The starting design is a nanobody directed at a DUF4258 domain-containing protein from Thermodesulfobacteriota. Residues are numbered sequentially along each chain, not by an antibody convention.

Target: MGFTEVKARILNCLRSGEYDHEARGKIEVKNLLACGQVTEEDVIRLVSRTNGGQYVVSPHHADQTVMVHVFRPIHHGVTWYIKFYFIEPGAVFISVHL

Starting nanobody: QVQLQESGGGLVQAGGSLRLSCAASGTTLRVDTMGWYRQAPGKEREFVATILRSGYPVYADSVKGRFTISRDNAKNTVYLQMNSLKPEDTAVYYCAVDLWDDDRPDEPNYYWGQGTQVTVSS

Computed backbone of the complex, before any changes:
């Protein structure tokens, strides 16, 4: 699955509400979407402006059959960090922060 | 045509305060992220603060704790409250906005104001 397909898929998950969040320690600092500091619309806009040069993918540390996707869009001179993976039928966000 | 109207600049003594305002008009597009940048003579334009449409603020390290960004979505206006001003804050301050077009969501659509001078004397 290439960048364009990953981007389209995560946008669909966001628009349909088919996503969840990893339950990890400092969720307020690591995942601003989960704690309500930013909205779905904010994340959709950040993802929409991400290009292929701002994307990396790697195996999940706990399950190498799961690919973890990282978007690093630059928005008004500020770099964001958005990290997620797919689990049917949706996605799980690990990170949404600066 | 999109217009950005900045106001609130001026001359102030060190330790003083100023409040900048910037109103966006002349568009039916959604005014998304708004922000402030500054440029001192002979220097590159630098990021000061930005605010997402949701109200989530981001600050440059040099202004954290002294400056507060806010917005009024009903008026398409962004504000910068600048407290504890230092001579190093002397610059032209520029408003910037991102106009969101649902038909071209991946295309940047940034507009810049003409700038307002802030001068902080010792």

The nanobody sits against helical target residues, including D42, R45 and R49, and a neighbouring loop bearing H75 and H76. Its CDR1 meets R45 and the histidines, CDR2 covers a largely nonpolar patch around the target's V38 and W80, and CDR3 reaches R45, R49 and H76. Framework residues Y37 and F47 touch the target's H76 and V78, respectively. All structures and outcomes here are computed predictions rather than measurements.

## Design 1: position 98

Changing D to G at position 98, in CDR3, puts the design far behind the start in the prediction. The aspartate forms a salt bridge with the target's R49 and rests against H76. With glycine, no reliable pose emerges, plausibly because the charge pair is gone and the loop is more flexible.

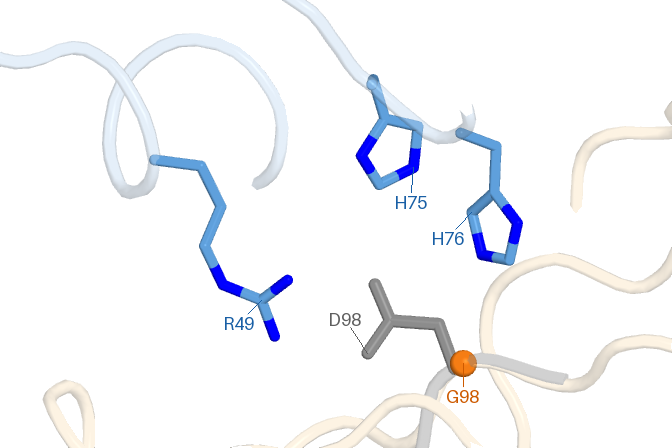
D to G at position 98, overlaid on the earlier pose, with the old side chain gray, the new residue orange and target R49, H75 and H76 blue. Only one of the repeated predictions is pictured each time, with dashes for its possible hydrogen bonds; the text follows the consensus of the predictions, so the two can differ.

## Design 2: positions 30 and 106

R to Q at position 30, with D to W at position 106, ranks higher. In CDR1, glutamine replaces a positive charge beside the target's R45 and hydrogen-bonds to it, likely relieving repulsion. In CDR3, tryptophan only grazes the target's K7, S48 and R49, as aspartate does. The binder's T33 also gains a backbone hydrogen bond with H76. Neither mutation can be credited alone, and both carry forward in the best design so far.

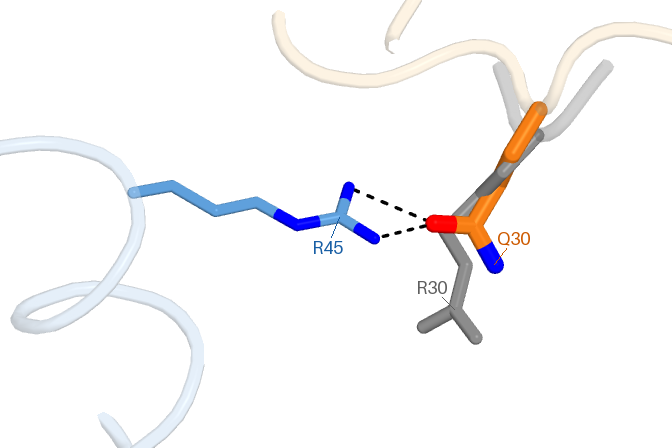
R to Q at position 30, beside target R45.

## Design 3: position 106

With W to Y at position 106, the design is predicted to bind worse. Tyrosine sits more closely against the target's K7 and S48, but H76 loses its backbone hydrogen bond with the binder's T33 and its contact with D98. Closer packing at this edge may come at a cost elsewhere.

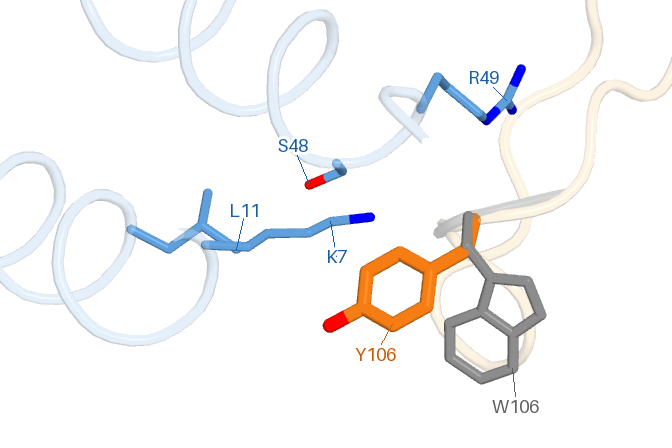
W to Y at position 106, near target K7, L11, S48 and R49.

## Design 4: positions 52 and 97

Combining L to T at position 52 with V to Y at position 97 ranks far lower. The CDR2 leucine lies against the target's D42 and W80, while the CDR3 valine just brushes H76. The variant has no dependable pose. Threonine may cover too little surface, or tyrosine may crowd the base of CDR3.

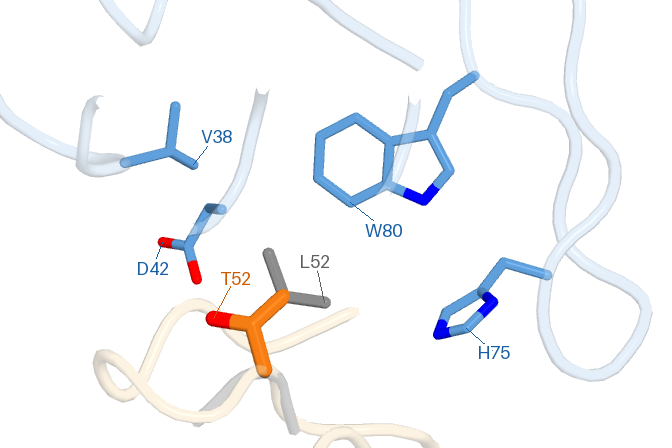
L to T at position 52, among target V38, D42, H75 and W80.

## Design 5: positions 33 and 107

T to I at position 33, together with E to K at position 107, comes out about level with the best design so far. Isoleucine keeps CDR1 against the target's H75 and H76, but the hydrogen bonds to both disappear. In CDR3, a faint contact with the target's R49 becomes a backbone hydrogen bond. The effects may cancel or may both be small, and neither mutation is kept.

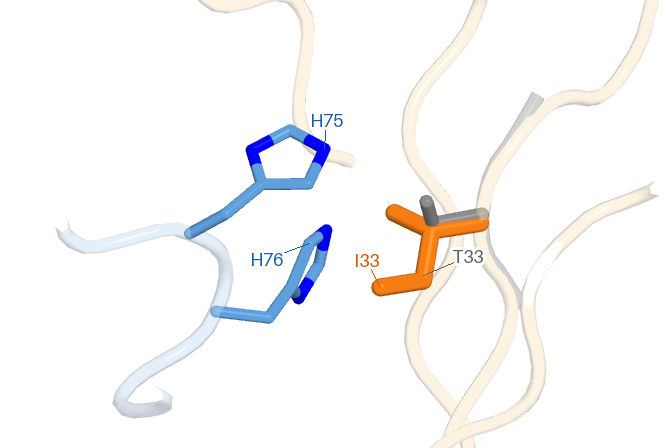
T to I at position 33, beside target H75 and H76.

## Design 6: position 54

The mutation S to D at position 54 is predicted to bind much worse. This CDR2 serine hydrogen-bonds to the target's D42. Aspartate would set one negative charge against another with no hydroxyl to donate, which probably explains why the prediction finds no convincing pose.

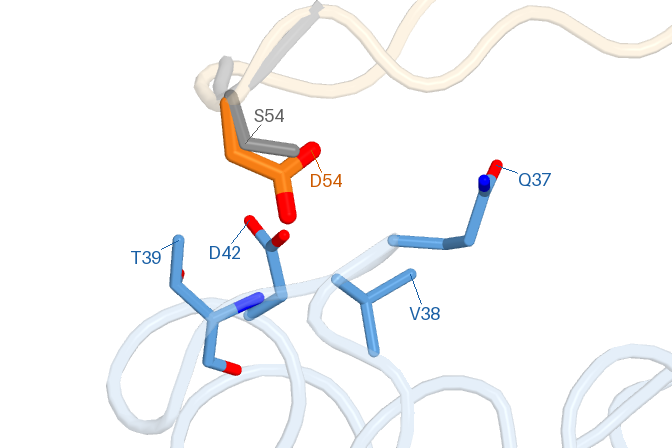
S to D at position 54, overlaid on the earlier pose near target Q37, V38, T39 and D42.

## Design 7: positions 30 and 108

Q to R at position 30, paired with P to E at position 108, falls far behind in the prediction. Arginine brings positive charge back to where glutamine bonds with the target's R45, and glutamate replaces a CDR3 proline that skims R49. The placement becomes uncertain. Since the start adopts a pose with R30, losing the proline's stiffness may contribute, though the two mutations are not separated.

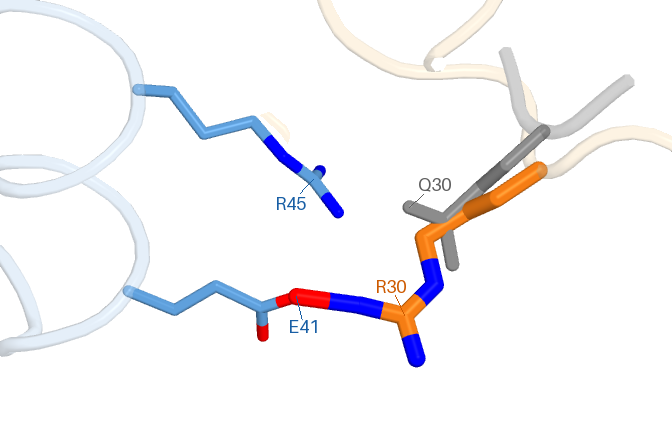
Q to R at position 30, near target E41 and R45.

## Design 8: position 56

Replacing Y with I at position 56 ranks much lower. The CDR2 tyrosine spreads across the target's L32, Q37, V38 and W80, whereas the isoleucine variant cannot be placed reliably. Nonpolar character alone seems insufficient, perhaps because a short, branched side chain cannot span this patch as a flat ring does.

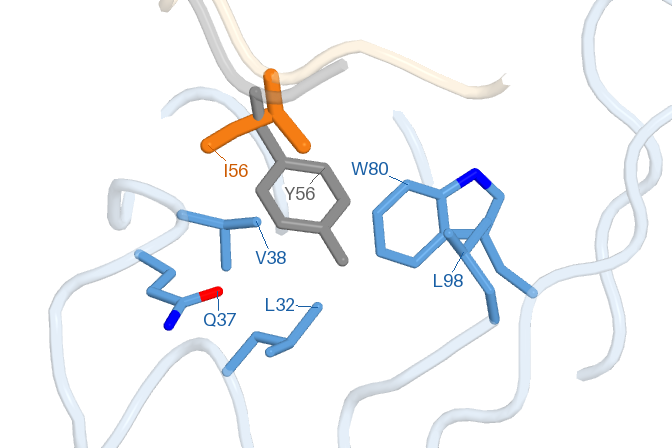
Y to I at position 56, among target L32, Q37, V38, W80 and L98.

## Design 9: positions 106 and 110

W to F at position 106 and Y to F at position 110, both in CDR3, together come out behind in the prediction. F106 settles against the target's K7, and F110 keeps the tyrosine's contact with H76. H76 loses the same interactions with the binder's T33 and D98 as in design 3, casting suspicion on position 106 without isolating it.

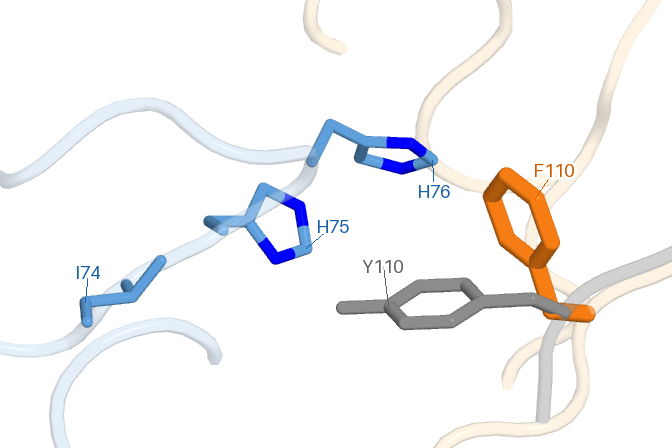
Y to F at position 110, near target I74, H75 and H76.

## Design 10: positions 52 and 56

L to R at position 52, with Y to F at position 56, is predicted to bind far worse. Both original residues touch the target's W80, and the variant yields no trustworthy pose. Arginine could in principle pair with the target's D42, but its length and charge may not suit this nonpolar setting. Phenylalanine removes only a hydroxyl, though this pair cannot apportion the loss.

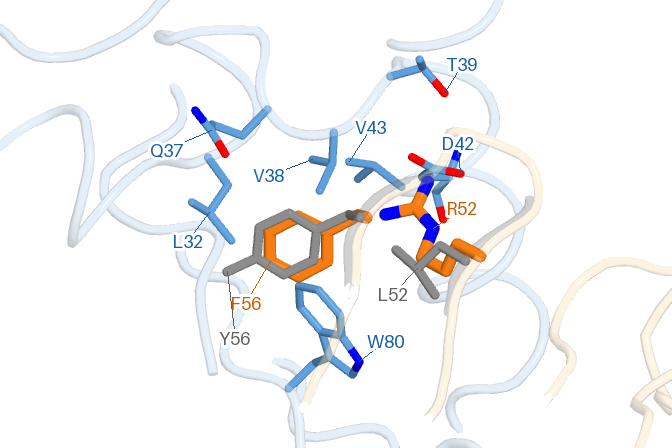
L to R at position 52 and Y to F at position 56, overlaid on the earlier pose near target L32, V38, D42 and W80.

## Design 11: position 52

On its own, L to G at position 52 ranks far lower. Glycine offers no side chain to replace leucine against the target's D42 and W80, and the pose is unresolved. Together with the threonine and arginine variants, this suggests a need for a medium-sized nonpolar residue.

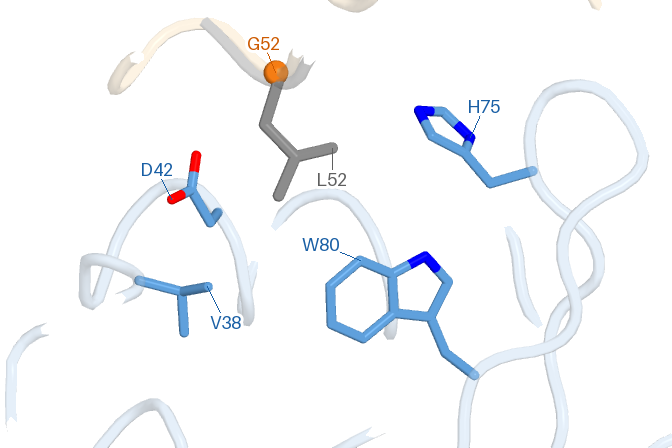
L to G at position 52, overlaid on the earlier pose near target V38, D42, H75 and W80.

## Design 12: position 56

Y to F at position 56, this time alone, comes out ahead in the prediction. The ring retains the target's L32, Q37, V38 and W80 and now also reaches its L98. Shedding the hydroxyl apparently lets it fit this greasy patch better, which points to arginine as the likely problem in design 10. F56 joins the best design so far.

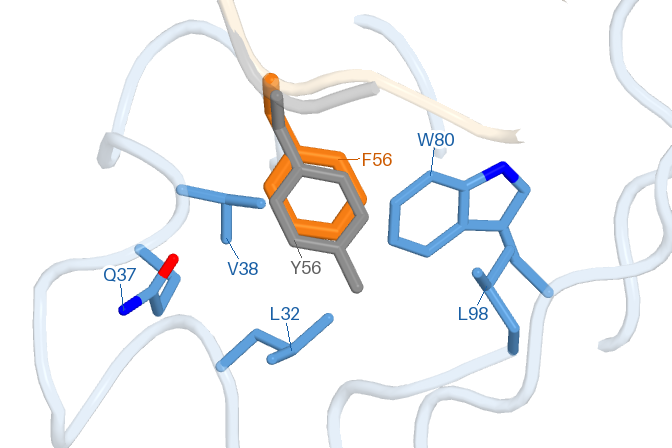
Y to F at position 56, among target L32, Q37, V38, W80 and L98.

## Design 13: position 33

With T to R at position 33, the design ranks much lower. Threonine fits against the target's H75 and H76 and hydrogen-bonds to H75, while arginine leaves no credible pose. Since the isoleucine variant holds its rank without that bond, excess length or positive charge near the target's R49 is the likelier cause.

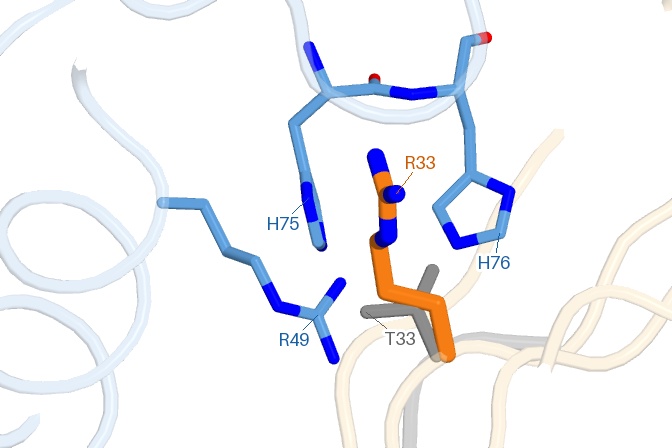
T to R at position 33, overlaid on the earlier pose near target R49, H75 and H76.

## Design 14: position 106

W to Y at position 106, now alongside F56, is again predicted to bind worse. Tyrosine lies closer than tryptophan to the target's K7 and S48, and the binder's E107 gains a backbone hydrogen bond to R49. The contacts do not explain this decline, so the losses at H76 in design 3 are probably not the whole story.

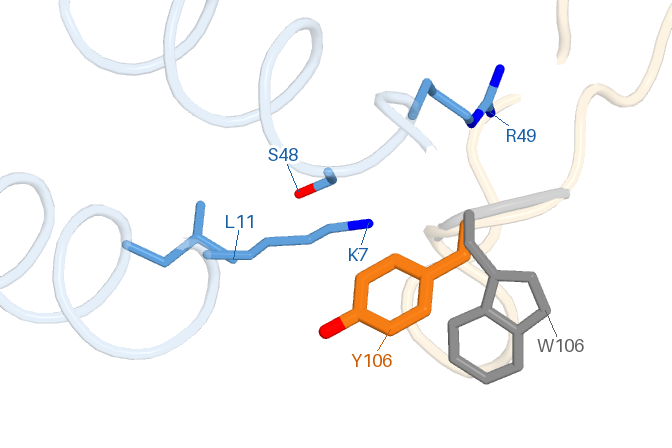
W to Y at position 106, with target K7, L11, S48 and R49.

## Design 15: position 50

The design with T to H at position 50 ranks higher. In CDR2, threonine touches the target's H76, whereas histidine also reaches H75 and V78, probably filling spare room with its polar ring. CDR3 engages the target's R49 more fully too, through the backbone of E107 and contact with P108. The best design so far now includes H50.

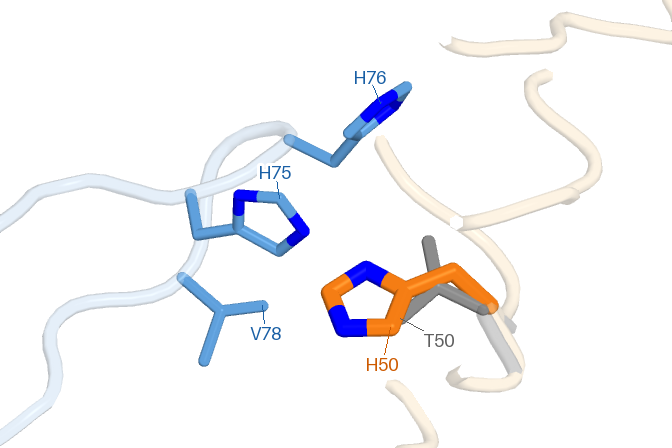
T to H at position 50, beside target H75, H76 and V78.

## Design 16: position 108

P to W at position 108 comes out behind in the prediction. Tryptophan keeps the proline's contact with the target's R49 and adds H75, while the binder's L99 gains a backbone hydrogen bond to R49. These gains do not account for the outcome; proline may matter more for shaping CDR3.

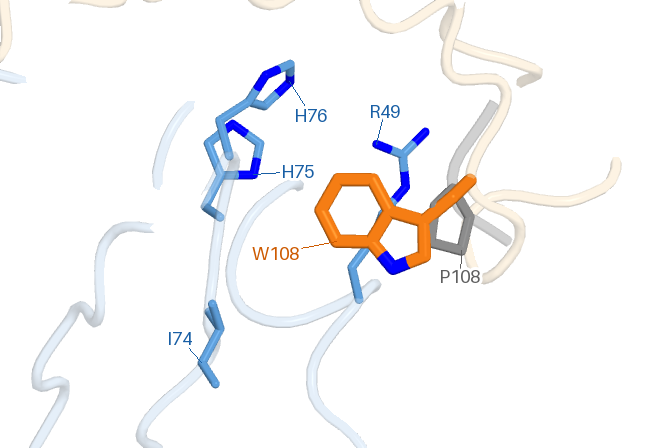
P to W at position 108, near target R49, I74, H75 and H76.

## Design 17: position 110

Taken alone, Y to F at position 110 ranks about the same. Either ring rests against the target's H76, which here gains a hydrogen bond with the binder's D98. The hydroxyl appears dispensable, further implicating position 106 in design 9. The mutation is not carried forward.

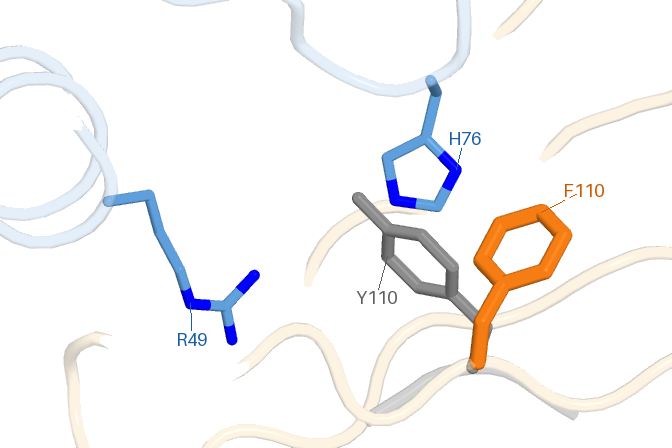
Y to F at position 110, near target R49 and H76.

## Design 18: position 99

L to D at position 99 is predicted to bind much worse. This CDR3 leucine only grazes the target's R49, and aspartate makes no lasting target contact. Elsewhere, the binder loses the hydrogen bonds from Q30 to R45 and E107 to R49, and F56 leaves the target's L98. The binder's R53 also comes near the similarly positive R45. Such scattered changes suggest that leucine supports the arrangement of the loops.

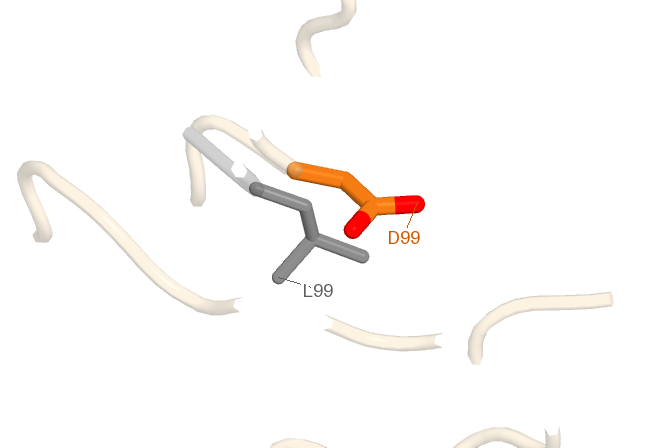
L to D at position 99, with no target residue near enough to be drawn.

## What the predictions favor

The best overall is design 15, which carries Q30, H50, F56 and W106 and ranks far higher than the start, with a confidently predicted interface.

Final nanobody: QVQLQESGGGLVQAGGSLRLSCAASGTTLQVDTMGWYRQAPGKEREFVAHILRSGFPVYADSVKGRFTISRDNAKNTVYLQMNSLKPEDTAVYYCAVDLWDDDRPWEPNYYWGQGTQVTVSS

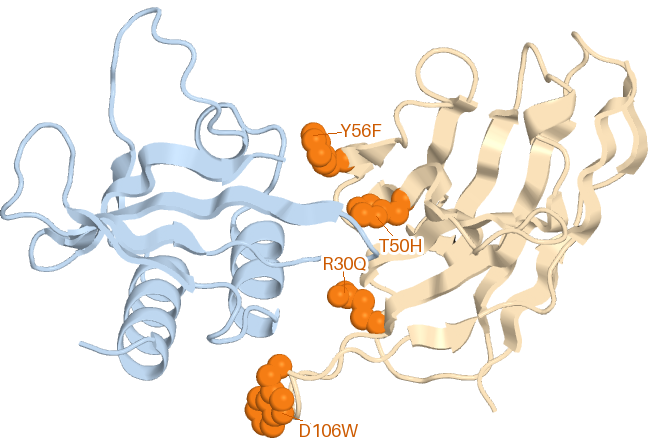
The final complex, with the target pale blue, the binder pale orange and side chains that differ from the start as orange spheres.

On the target's nonpolar patch around W80, the predictions favor leucine at binder position 52 and an aromatic ring at 56, preferably phenylalanine. Beside it, the target's D42 suits a neutral hydrogen-bond donor at 54. The target's histidine loop favors histidine at binder position 50, a compact residue at 33 and either tyrosine or phenylalanine at 110.

The target's R45 and R49 are met by acidic or neutral partners: D98, probably Q30, and the unvaried D32 and W100. Binder residues L99, W106 and P108 are best retained despite their modest contacts.

The predictions argue against matching charges across the interface, removing the side chain at 52 or 98, and placing arginine at 33 or 52. They also caution against adding an acid at 99 merely because a target arginine is near, or assuming that extra contacts make a better design.